Mutational analysis of a minibinder against phosphatidylglycerophosphatase A

The target, phosphatidylglycerophosphatase A from Bacilli, had the sequence: MVQSSSKLHKVALERLKERGVSLEEIAELVYDLQKPYIADISMEICVENVRSVIKKREVQNTILTGIELDVLCEQGKLSSPLQEIIQEDEGLYGIDEILALSIVNVYGSIGFTNYGFLDKTKPKLISKLDDHQNKDQTHTFLDDIVGAIAAAAASRLAHDDPGISDIMK

The starting minibinder had the sequence: NELREYIRRMMRDIEYNLNMVMRLADASDDPRDRVYKRIIEYMLEILEDLRRNADDIDDEELIQALQDLEQMVFILFRLMRQ

This is the structural model for those sequences.
Amino acid sequence: MVQSSSKLHKVALERLKERGVSLEEIAELVYDLQKPYIADISMEICVENVRSVIKKREVQNTILTGIELDVLCEQGKLSSPLQEIIQEDEGLYGIDEILALSIVNVYGSIGFTNYGFLDKTKPKLISKLDDHQNKDQTHTFLDDIVGAIAAAAASRLAHDDPGISDIMK
Amino acid sequence: NELREYIRRMMRDIEYNLNMVMRLADASDDPRDRVYKRIIEYMLEILEDLRRNADDIDDEELIQALQDLEQMVFILFRLMRQ
């Protein structure tokens, strides 16, 4: 049986919420990314774009996969050495970034740049999820996935905004 | 025509990316980022010159110049991850 996209949408949102991530927090990242470029941007528009990104099946699958791995890691249920690699968020692992980039790749170079900006500046929710002081939590996949969703939503807005097109004339 | 549409999209995306790299440099207190800002400013001038002269440049040469510019944007972005 193929799972319906509307069912997976609700499950993906529930999993994010169970991990302490709200759509509004992701939308704040979108707002901050696009506020310098979109004069009439609102949080409502940002939330709608985040919802639209999460409606895509590949995004839902990535959310479910990444969160599952983080949760199993917190429970100590992964096999060694993968358990330690994910638990310590080793830099050479890189699979978390590859999954995250699958969310933004349709937006080309601006998707990657928005994602990289969030990764480098670590604002708000990103910094909260990247906090290594809570050793009971594993967010190896979650921070990358959240950043990618925000980057994709911001990229979606940037491609649809007529003001940006006028700048390129 | 489709080739001209592709060129317009490349220019739009490169300009967006240059502005994001500039924004990253502006947020940094690292002295090396002052050098990167100057490089970014030159790249924006190059992009503007390419846009102004687009009708006088062969489309394939224009695409190659834009691809080179885009690669430089990614190199700068990676250097500033430090």
């Amino acid at each position: 049986m193929v799972q319906s996209s509307s069912k997976l949408h609700k499950v993906a949102l529930e999993r994010l919420k169970e991990r302490g991530v709200s759509l509004e927090e992701i939308a704040e990242l979108v707002y901050d990314l696009q506020k310098p470029y979109i004069a009439d941007i609102s949080m409502e528009i940002c939330v709608e774009n985040v919802r639209s990104v999460i409606k895509k099946r590949e995004v839902q699958n990535t959310i479910l996969t990444g969160i599952e791995l983080d949760v199993l890691c917190e429970q100590g249920k992964l096999s060694s050495p993968l358990q330690e690699i994910i638990q310590e968020d080793e830099g050479l692992y890189g699979i978390d970034e590859i999954l995250a980039l699958s969310i933004v790749n349709v937006y080309g170079s601006i998707g990657f740049t928005n994602y990289g900006f969030l990764d480098k500046t670590k604002p708000k929710l990103i910094s909260k999820l990247d906090d290594h002081q809570n050793k009971d939590q594993t967010h190896t996949f979650l921070d990358d996935i959240v950043g990618a969703i925000a980057a994709a939503a911001a990229s979606r807005l940037a491609h649809d905004d007529p003001g940006i097109s006028d700048i390129m004339k | 025509n489709e080739l001209r549409e592709y060129i317009r999209r490349m220019m739009r995306d490169i300009e967006y990316n240059l502005n994001m790299v500039m924004r990253l440099a502006d947020a940094s207190d690292d002295p090396r980022d002052r050098v990167y800002k100057r490089i970014i400013e030159y790249m924006l001038e190059i992009l503007e010159d390419l846009r102004r002269n687009a009708d006088d440049i062969d489309d394939e040469e224009l695409i190659q110049a834009l691809q080179d510019l885009e690669q430089m944007v990614f190199i700068l972005f990676r250097l500033m991850r430090q």

All structures and binding outcomes reported here were computed, and none was measured.

Round 1. The predicted affinity of the Tyr16Phe/Phe77Leu variant came out behind that of the parent sequence, the starting design. Tyr16, on binder helix 1, had hydrogen-bonded to target Gln34 and Asn114, while Phe77, on helix 3, had covered target Gly116. Phenylalanine lacks the hydroxyl and leucine covers less surface, but the variant could not be placed reliably, leaving either explanation tentative.

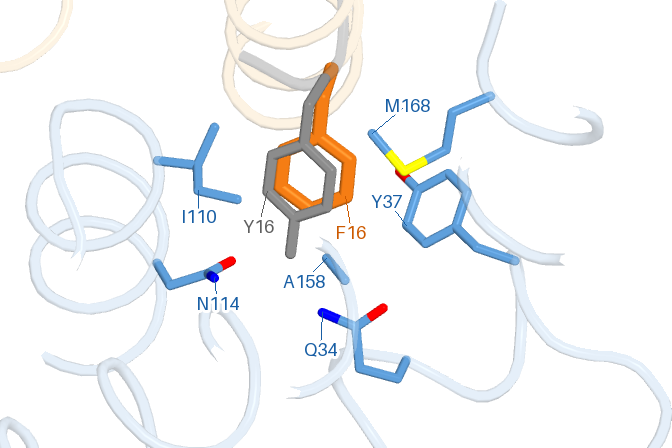
Tyr16Phe near target Gln34, Tyr37 and Asn114, with the old side chain gray, the new one orange and target residues blue. Dashes in these pictures mark polar contacts in a single prediction; the description keeps to bonds found in a majority of the models.

Round 2. With Arg23Gln and Leu24Ile, both on helix 1, predicted binding worsened. Arg23 had hydrogen-bonded to the target backbone at Asp32 and Leu33, and Leu24 had rested against target Phe117 and Lys120. No dependable complex emerged; glutamine's shorter reach or isoleucine's branching may have been responsible.

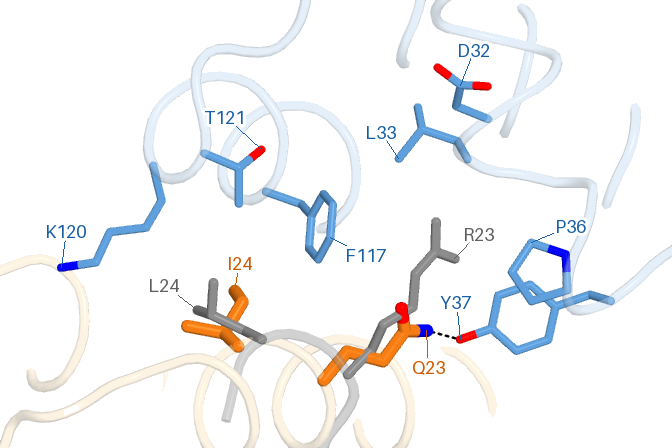
Arg23Gln and Leu24Ile near target Asp32, Leu33, Phe117 and Lys120.

Round 3. Against the parent sequence, the Leu24Phe/Met80Leu variant ranked lower for predicted binding, and its placement was uncertain. Met80, on helix 3, had made a backbone hydrogen bond to target Lys120, which leucine could in principle retain. A ring at position 24 may have crowded target Phe117, although the mutations were not separated.

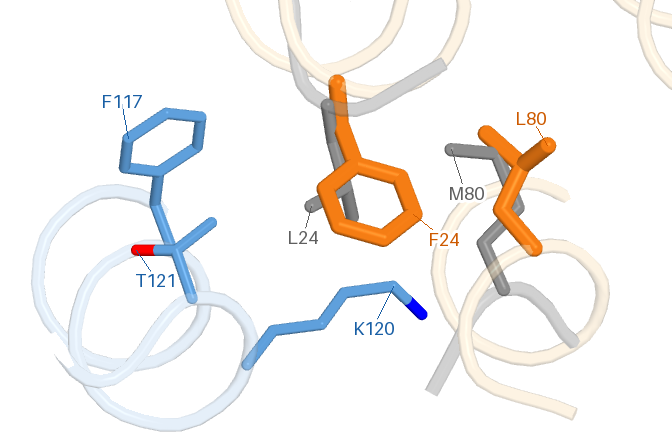
Leu24Phe and Met80Leu near target Phe117, Lys120 and Thr121.

Round 4. Arg12Gln with Asp13Ser, on helix 1, likely disfavored complex formation in the model. Arg12 had hydrogen-bonded to target His159 and touched Ile164, and Asp13 had lain against target Ile110. Both replacements were smaller and uncharged, but without a credible binding arrangement their effects remained unclear.

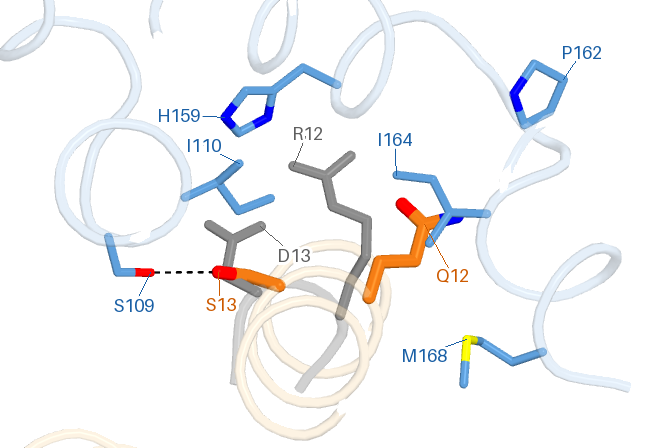
Arg12Gln and Asp13Ser near target Ile110, His159 and Ile164.

Round 5. Taken together, Met20Val and Phe74Thr appeared to disfavor predicted binding. Met20, on helix 1, had nestled among target Tyr37, Thr113 and Phe117, and Phe74, on helix 3, had met target Ser109. The variant's position was unresolved. Short, β-branched residues probably filled these spaces poorly, and they are also weaker helix formers.

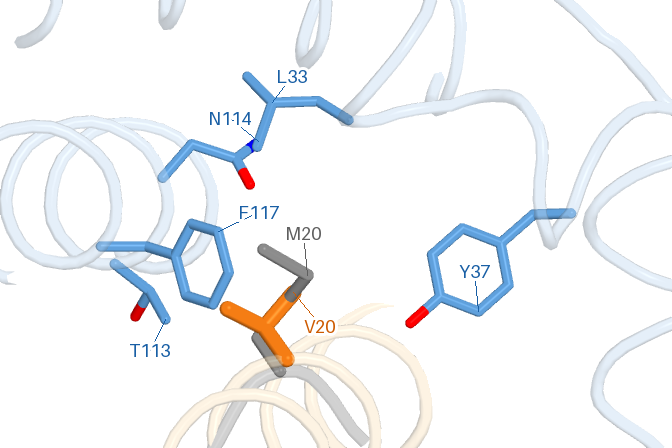
Met20Val near target Tyr37, Thr113 and Phe117.

Round 6. The computed affinity of the Tyr16Phe/Arg81Lys variant fell behind that of the parent sequence, again without a trustworthy complex. Arg81, on helix 3, had formed a salt bridge with target Asp119. Lysine preserved the charge, whereas phenylalanine once more removed the hydroxyl suited to target Gln34 and Asn114.

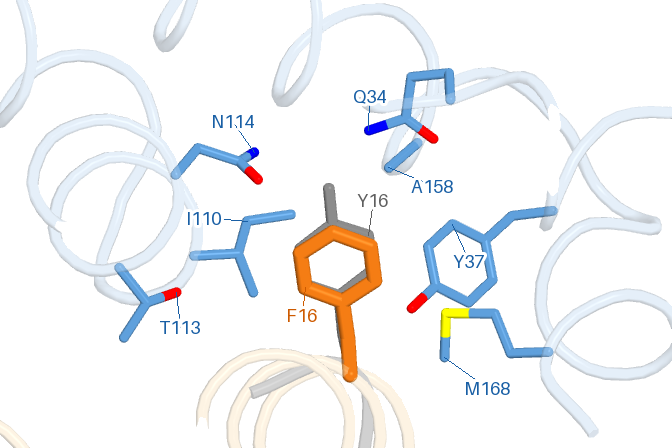
Tyr16Phe near target Gln34, Ile110 and Asn114.

Round 7. With Arg12Ala and Arg81Lys, predicted binding roughly held, and the parent sequence was retained. Ala12 touched target Ile167 instead of His159, which binder Arg9 now contacted, while Lys81 found no consistent partner. Neither arginine seemed indispensable here, pointing to Tyr16Phe as the likelier liability in round 6.

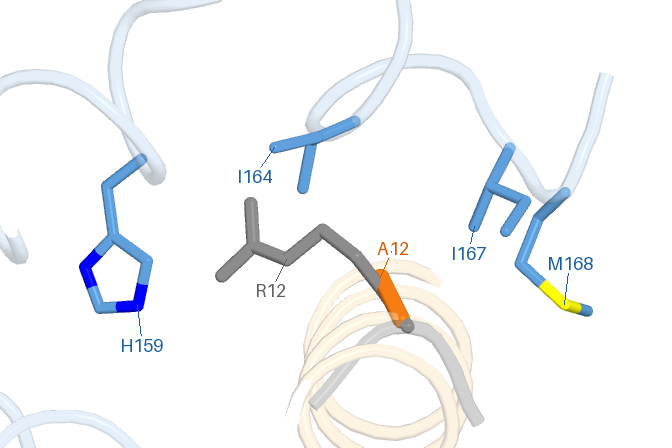
Arg12Ala near target His159, Ile164 and Ile167.

Round 8. The Arg9Met/Phe77Tyr variant ranked below the parent sequence for modelled binding and could not be positioned with confidence. Arg9, on helix 1, had only grazed target His159. Tyrosine may have introduced an unsatisfied hydroxyl near target Gly116, though the lost charge at position 9 could also have mattered.

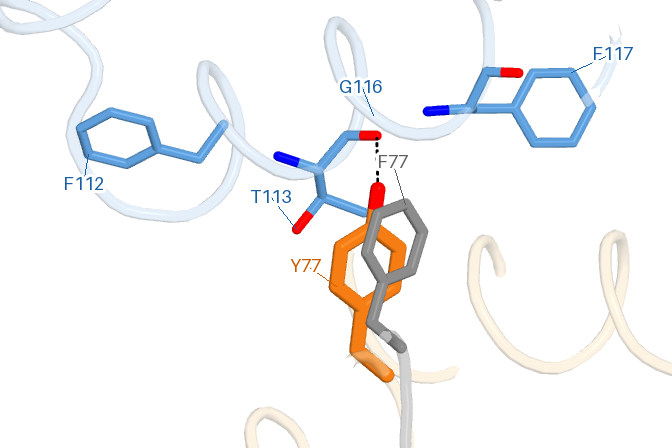
Phe77Tyr near target Thr113, Gly116 and Phe117.

Round 9. Asp13Phe with Phe77Ala was predicted to disfavor complex formation. No reliable structure resulted. The first mutation added bulk beside target Ile110, and the second removed the ring covering target Gly116, so crowding and lost burial were both plausible.

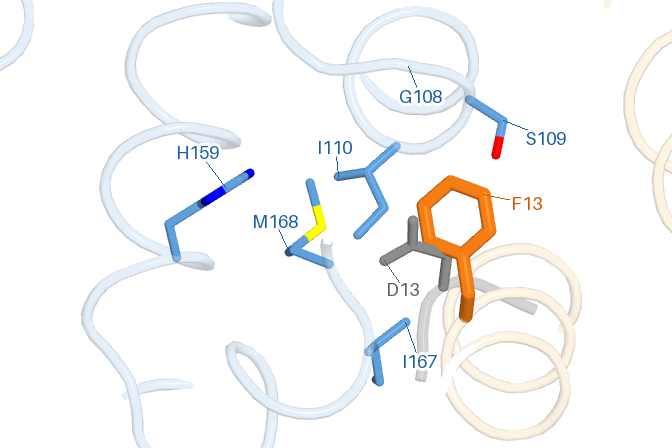
Asp13Phe near target Ser109, Ile110 and His159.

Round 10. As a set, Glu15Lys, Phe74Met and Phe77Met appeared to favor predicted binding strongly, and all entered the parent sequence. Glu15, on helix 1, had merely brushed target Met168; Lys15 lay against it and hydrogen-bonded to the target backbone at Ile167. Met74 kept the contact with target Ser109, Met77 spanned target Thr113 and Gly116, and binder Arg81 gained a salt bridge to target Glu97. Flexible methionines may have let helix 3 settle better, but no mutation could be credited individually.

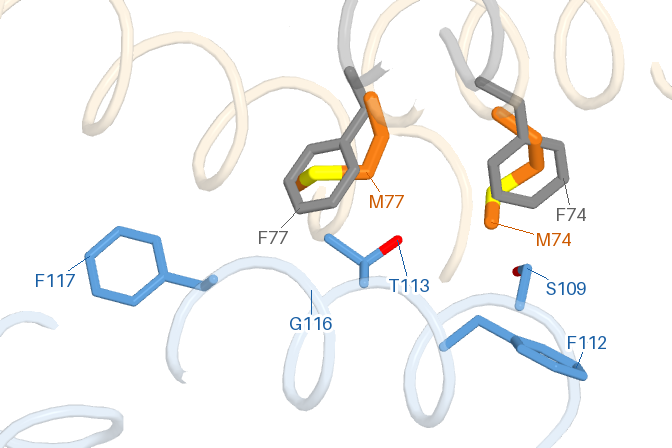
Phe74Met and Phe77Met near target Ser109, Thr113 and Gly116.

Round 11. The predicted affinity of the Lys15Asn/Asn17Glu variant trailed that of the new parent sequence. Asn15 lost the contacts with target Ile167 and Met168, probably for lack of reach. Asn17, on helix 1, had hydrogen-bonded to target Ser109 and Thr113; Glu17 kept the former bond but exchanged the latter for one to the Ile110 backbone. Binder Arg23 also lost its hydrogen bonds to the target backbone.

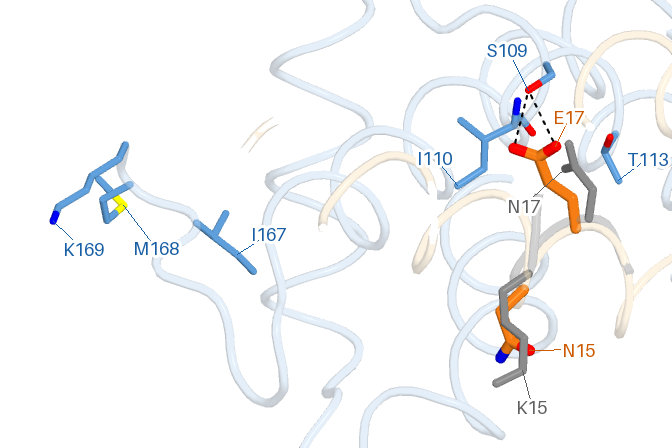
Asn17Glu and Lys15Asn near target Ser109, Thr113, Ile167 and Met168.

Round 12. With Arg8Glu and Arg51Val, predicted binding improved, and both were carried forward. On helix 1, Arg8 had lacked a stable partner, whereas Glu8 met target Met168, which binder Lys15 relinquished. On helix 2, Arg51 had skimmed Met168, whereas Val51 rested against target Ile167. A compact nonpolar side chain plausibly suited this hydrophobic patch.

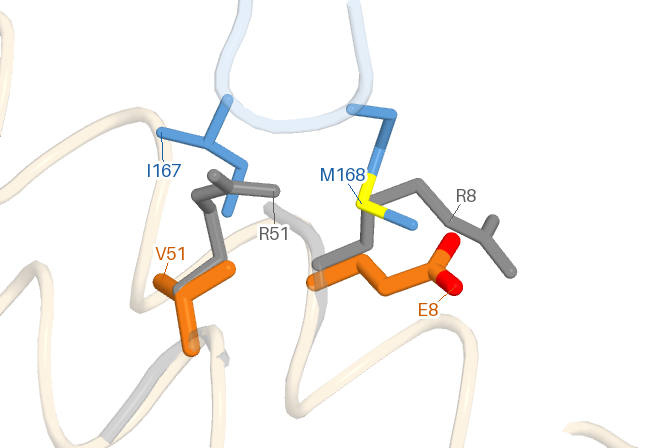
Arg51Val and Arg8Glu near target Ile167 and Met168.

Round 13. Benchmarked against the updated parent sequence, the Arg12Leu/Arg81Asn variant ranked lower for predicted binding. Leu12 still touched target Ser165, but both it and binder Val51 lost contact with target Ile167. Neutral Asn81 met only target Lys120, forfeiting the salt bridges to Glu97 and Asp119. That loss may have contributed, although round 7 had tolerated losing the Asp119 bridge.

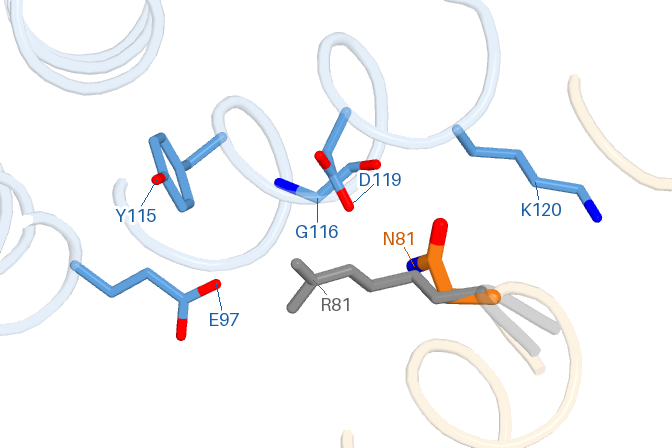
Arg81Asn near target Glu97, Asp119 and Lys120.

Round 14. Asp13Arg with Glu70Asp likely disfavored complex formation by a wide margin in the model. Arg13 stayed against target Ile110 and gained a hydrogen bond to Ser109. On helix 3, the shorter Asp70 kept the hydrogen bond of Glu70 to target Ser109 but no longer lay snugly against it. These modest changes did not explain so large a decline.

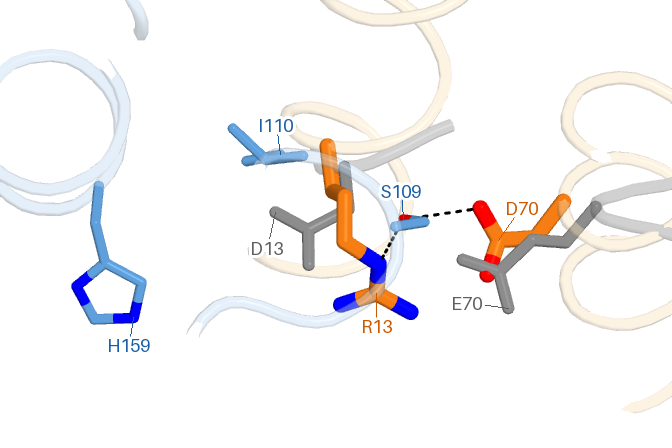
Asp13Arg and Glu70Asp near target Ser109, Ile110 and His159.

Round 15. Taken as a pair, Glu70Tyr and Met77Leu appeared to disfavor predicted binding severely, leaving no convincing complex. Tyrosine replaced the carboxylate facing target Ser109 with a bulky ring, and branched leucine may have followed target Thr113 and Gly116 less closely than methionine.

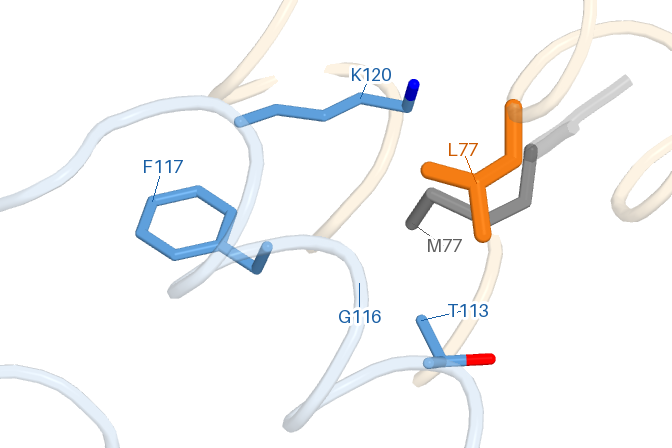
Met77Leu near target Thr113, Gly116 and Phe117.

Round 16. The modelled affinity of the Glu8Gln/Asp13Glu variant came out behind that of the parent sequence. Gln8 lost the contact with target Met168, while Glu13, like aspartate, touched target Ile110. The contacts offered little further explanation.

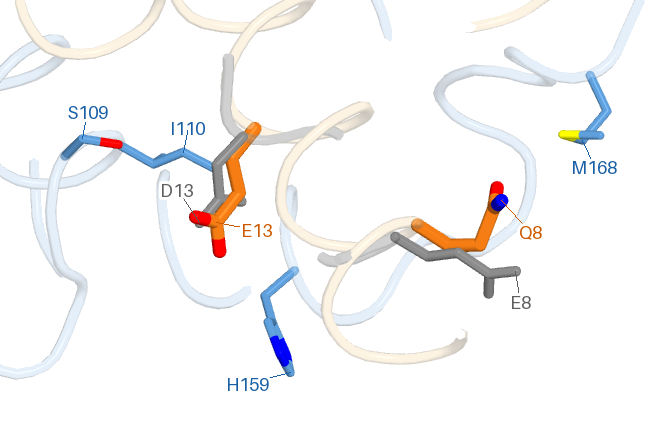
Asp13Glu and Glu8Gln near target Ile110, His159 and Met168.

Round 17. With Tyr16Met and Met20Glu, predicted binding worsened sharply, and the binding arrangement became uncertain. Methionine could not reproduce the tyrosine's hydrogen bonds to target Gln34 and Asn114. Glutamate brought a charge to the site between target Tyr37 and Phe117, where burying it would probably be costly.

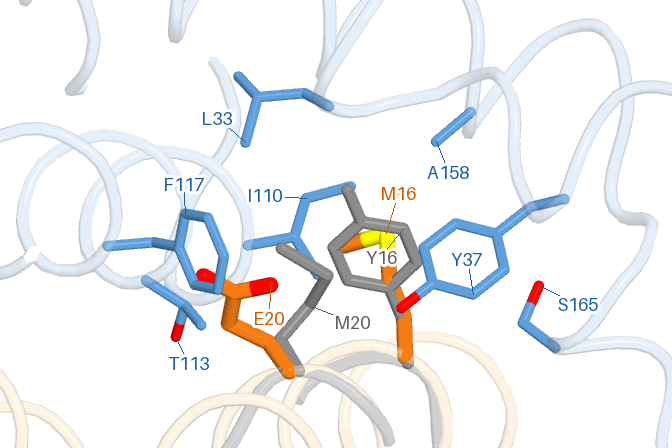
Tyr16Met and Met20Glu, superimposed on the earlier design's pose, near target Tyr37, Ile110 and Phe117.

Round 18. Against the parent sequence, the Met10Lys/Leu79Glu variant ranked higher for predicted binding, and both mutations were kept. Neither position, on helices 1 and 3 respectively, contacted the target consistently before or after. Charged residues may have suited the binder's own surface better, but the interface did not explain the gain.

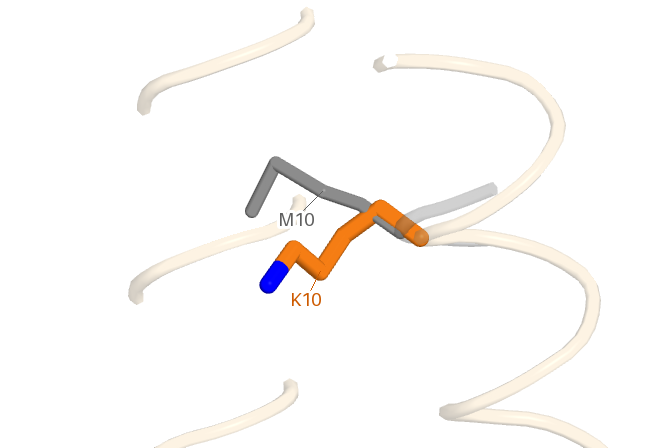
Met10Lys, with no target residue close enough to be drawn.

The best design carried Arg8Glu, Met10Lys, Glu15Lys, Arg51Val, Phe74Met, Phe77Met and Leu79Glu. It ranked far above the start for predicted binding, with a confidently modelled interface. Its sequence was: NELREYIERKMRDIKYNLNMVMRLADASDDPRDRVYKRIIEYMLEILEDLVRNADDIDDEELIQALQDLEQMVMILMREMRQ

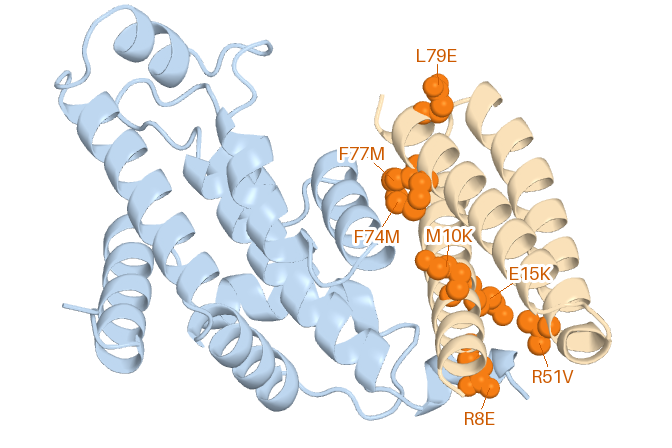
The final complex, with the target pale blue, the binder pale orange and side chains differing from the start shown as orange spheres.

Because mutations were always combined, the preferences at individual positions remained inferences. On binder helix 1, the predictions favored a hydroxyl-bearing ring at position 16 for target Gln34 and Asn114, and a neutral amide at 17 for Ser109 and Thr113. They also favored methionine at 20 and leucine at 24 around target Phe117, and arginine at 23 to reach the Asp32 and Leu33 backbone. Lysine at 15 and valine at 51, on helix 2, suited target Ile167. On helix 3, the preferred residues were glutamate at 70 and methionine at 74 beside target Ser109, methionine at 77 over Thr113 and Gly116, and arginine at 81 facing Glu97 and Asp119.

The predictions argued against removing the Tyr16 hydroxyl, putting a charged or short, branched residue at 20, and placing leucine, tyrosine or alanine at 77. They likewise favored leaving Asp13, beside target Ile110 and His159, and Glu70 unchanged, since every variant that replaced either was predicted to bind less well.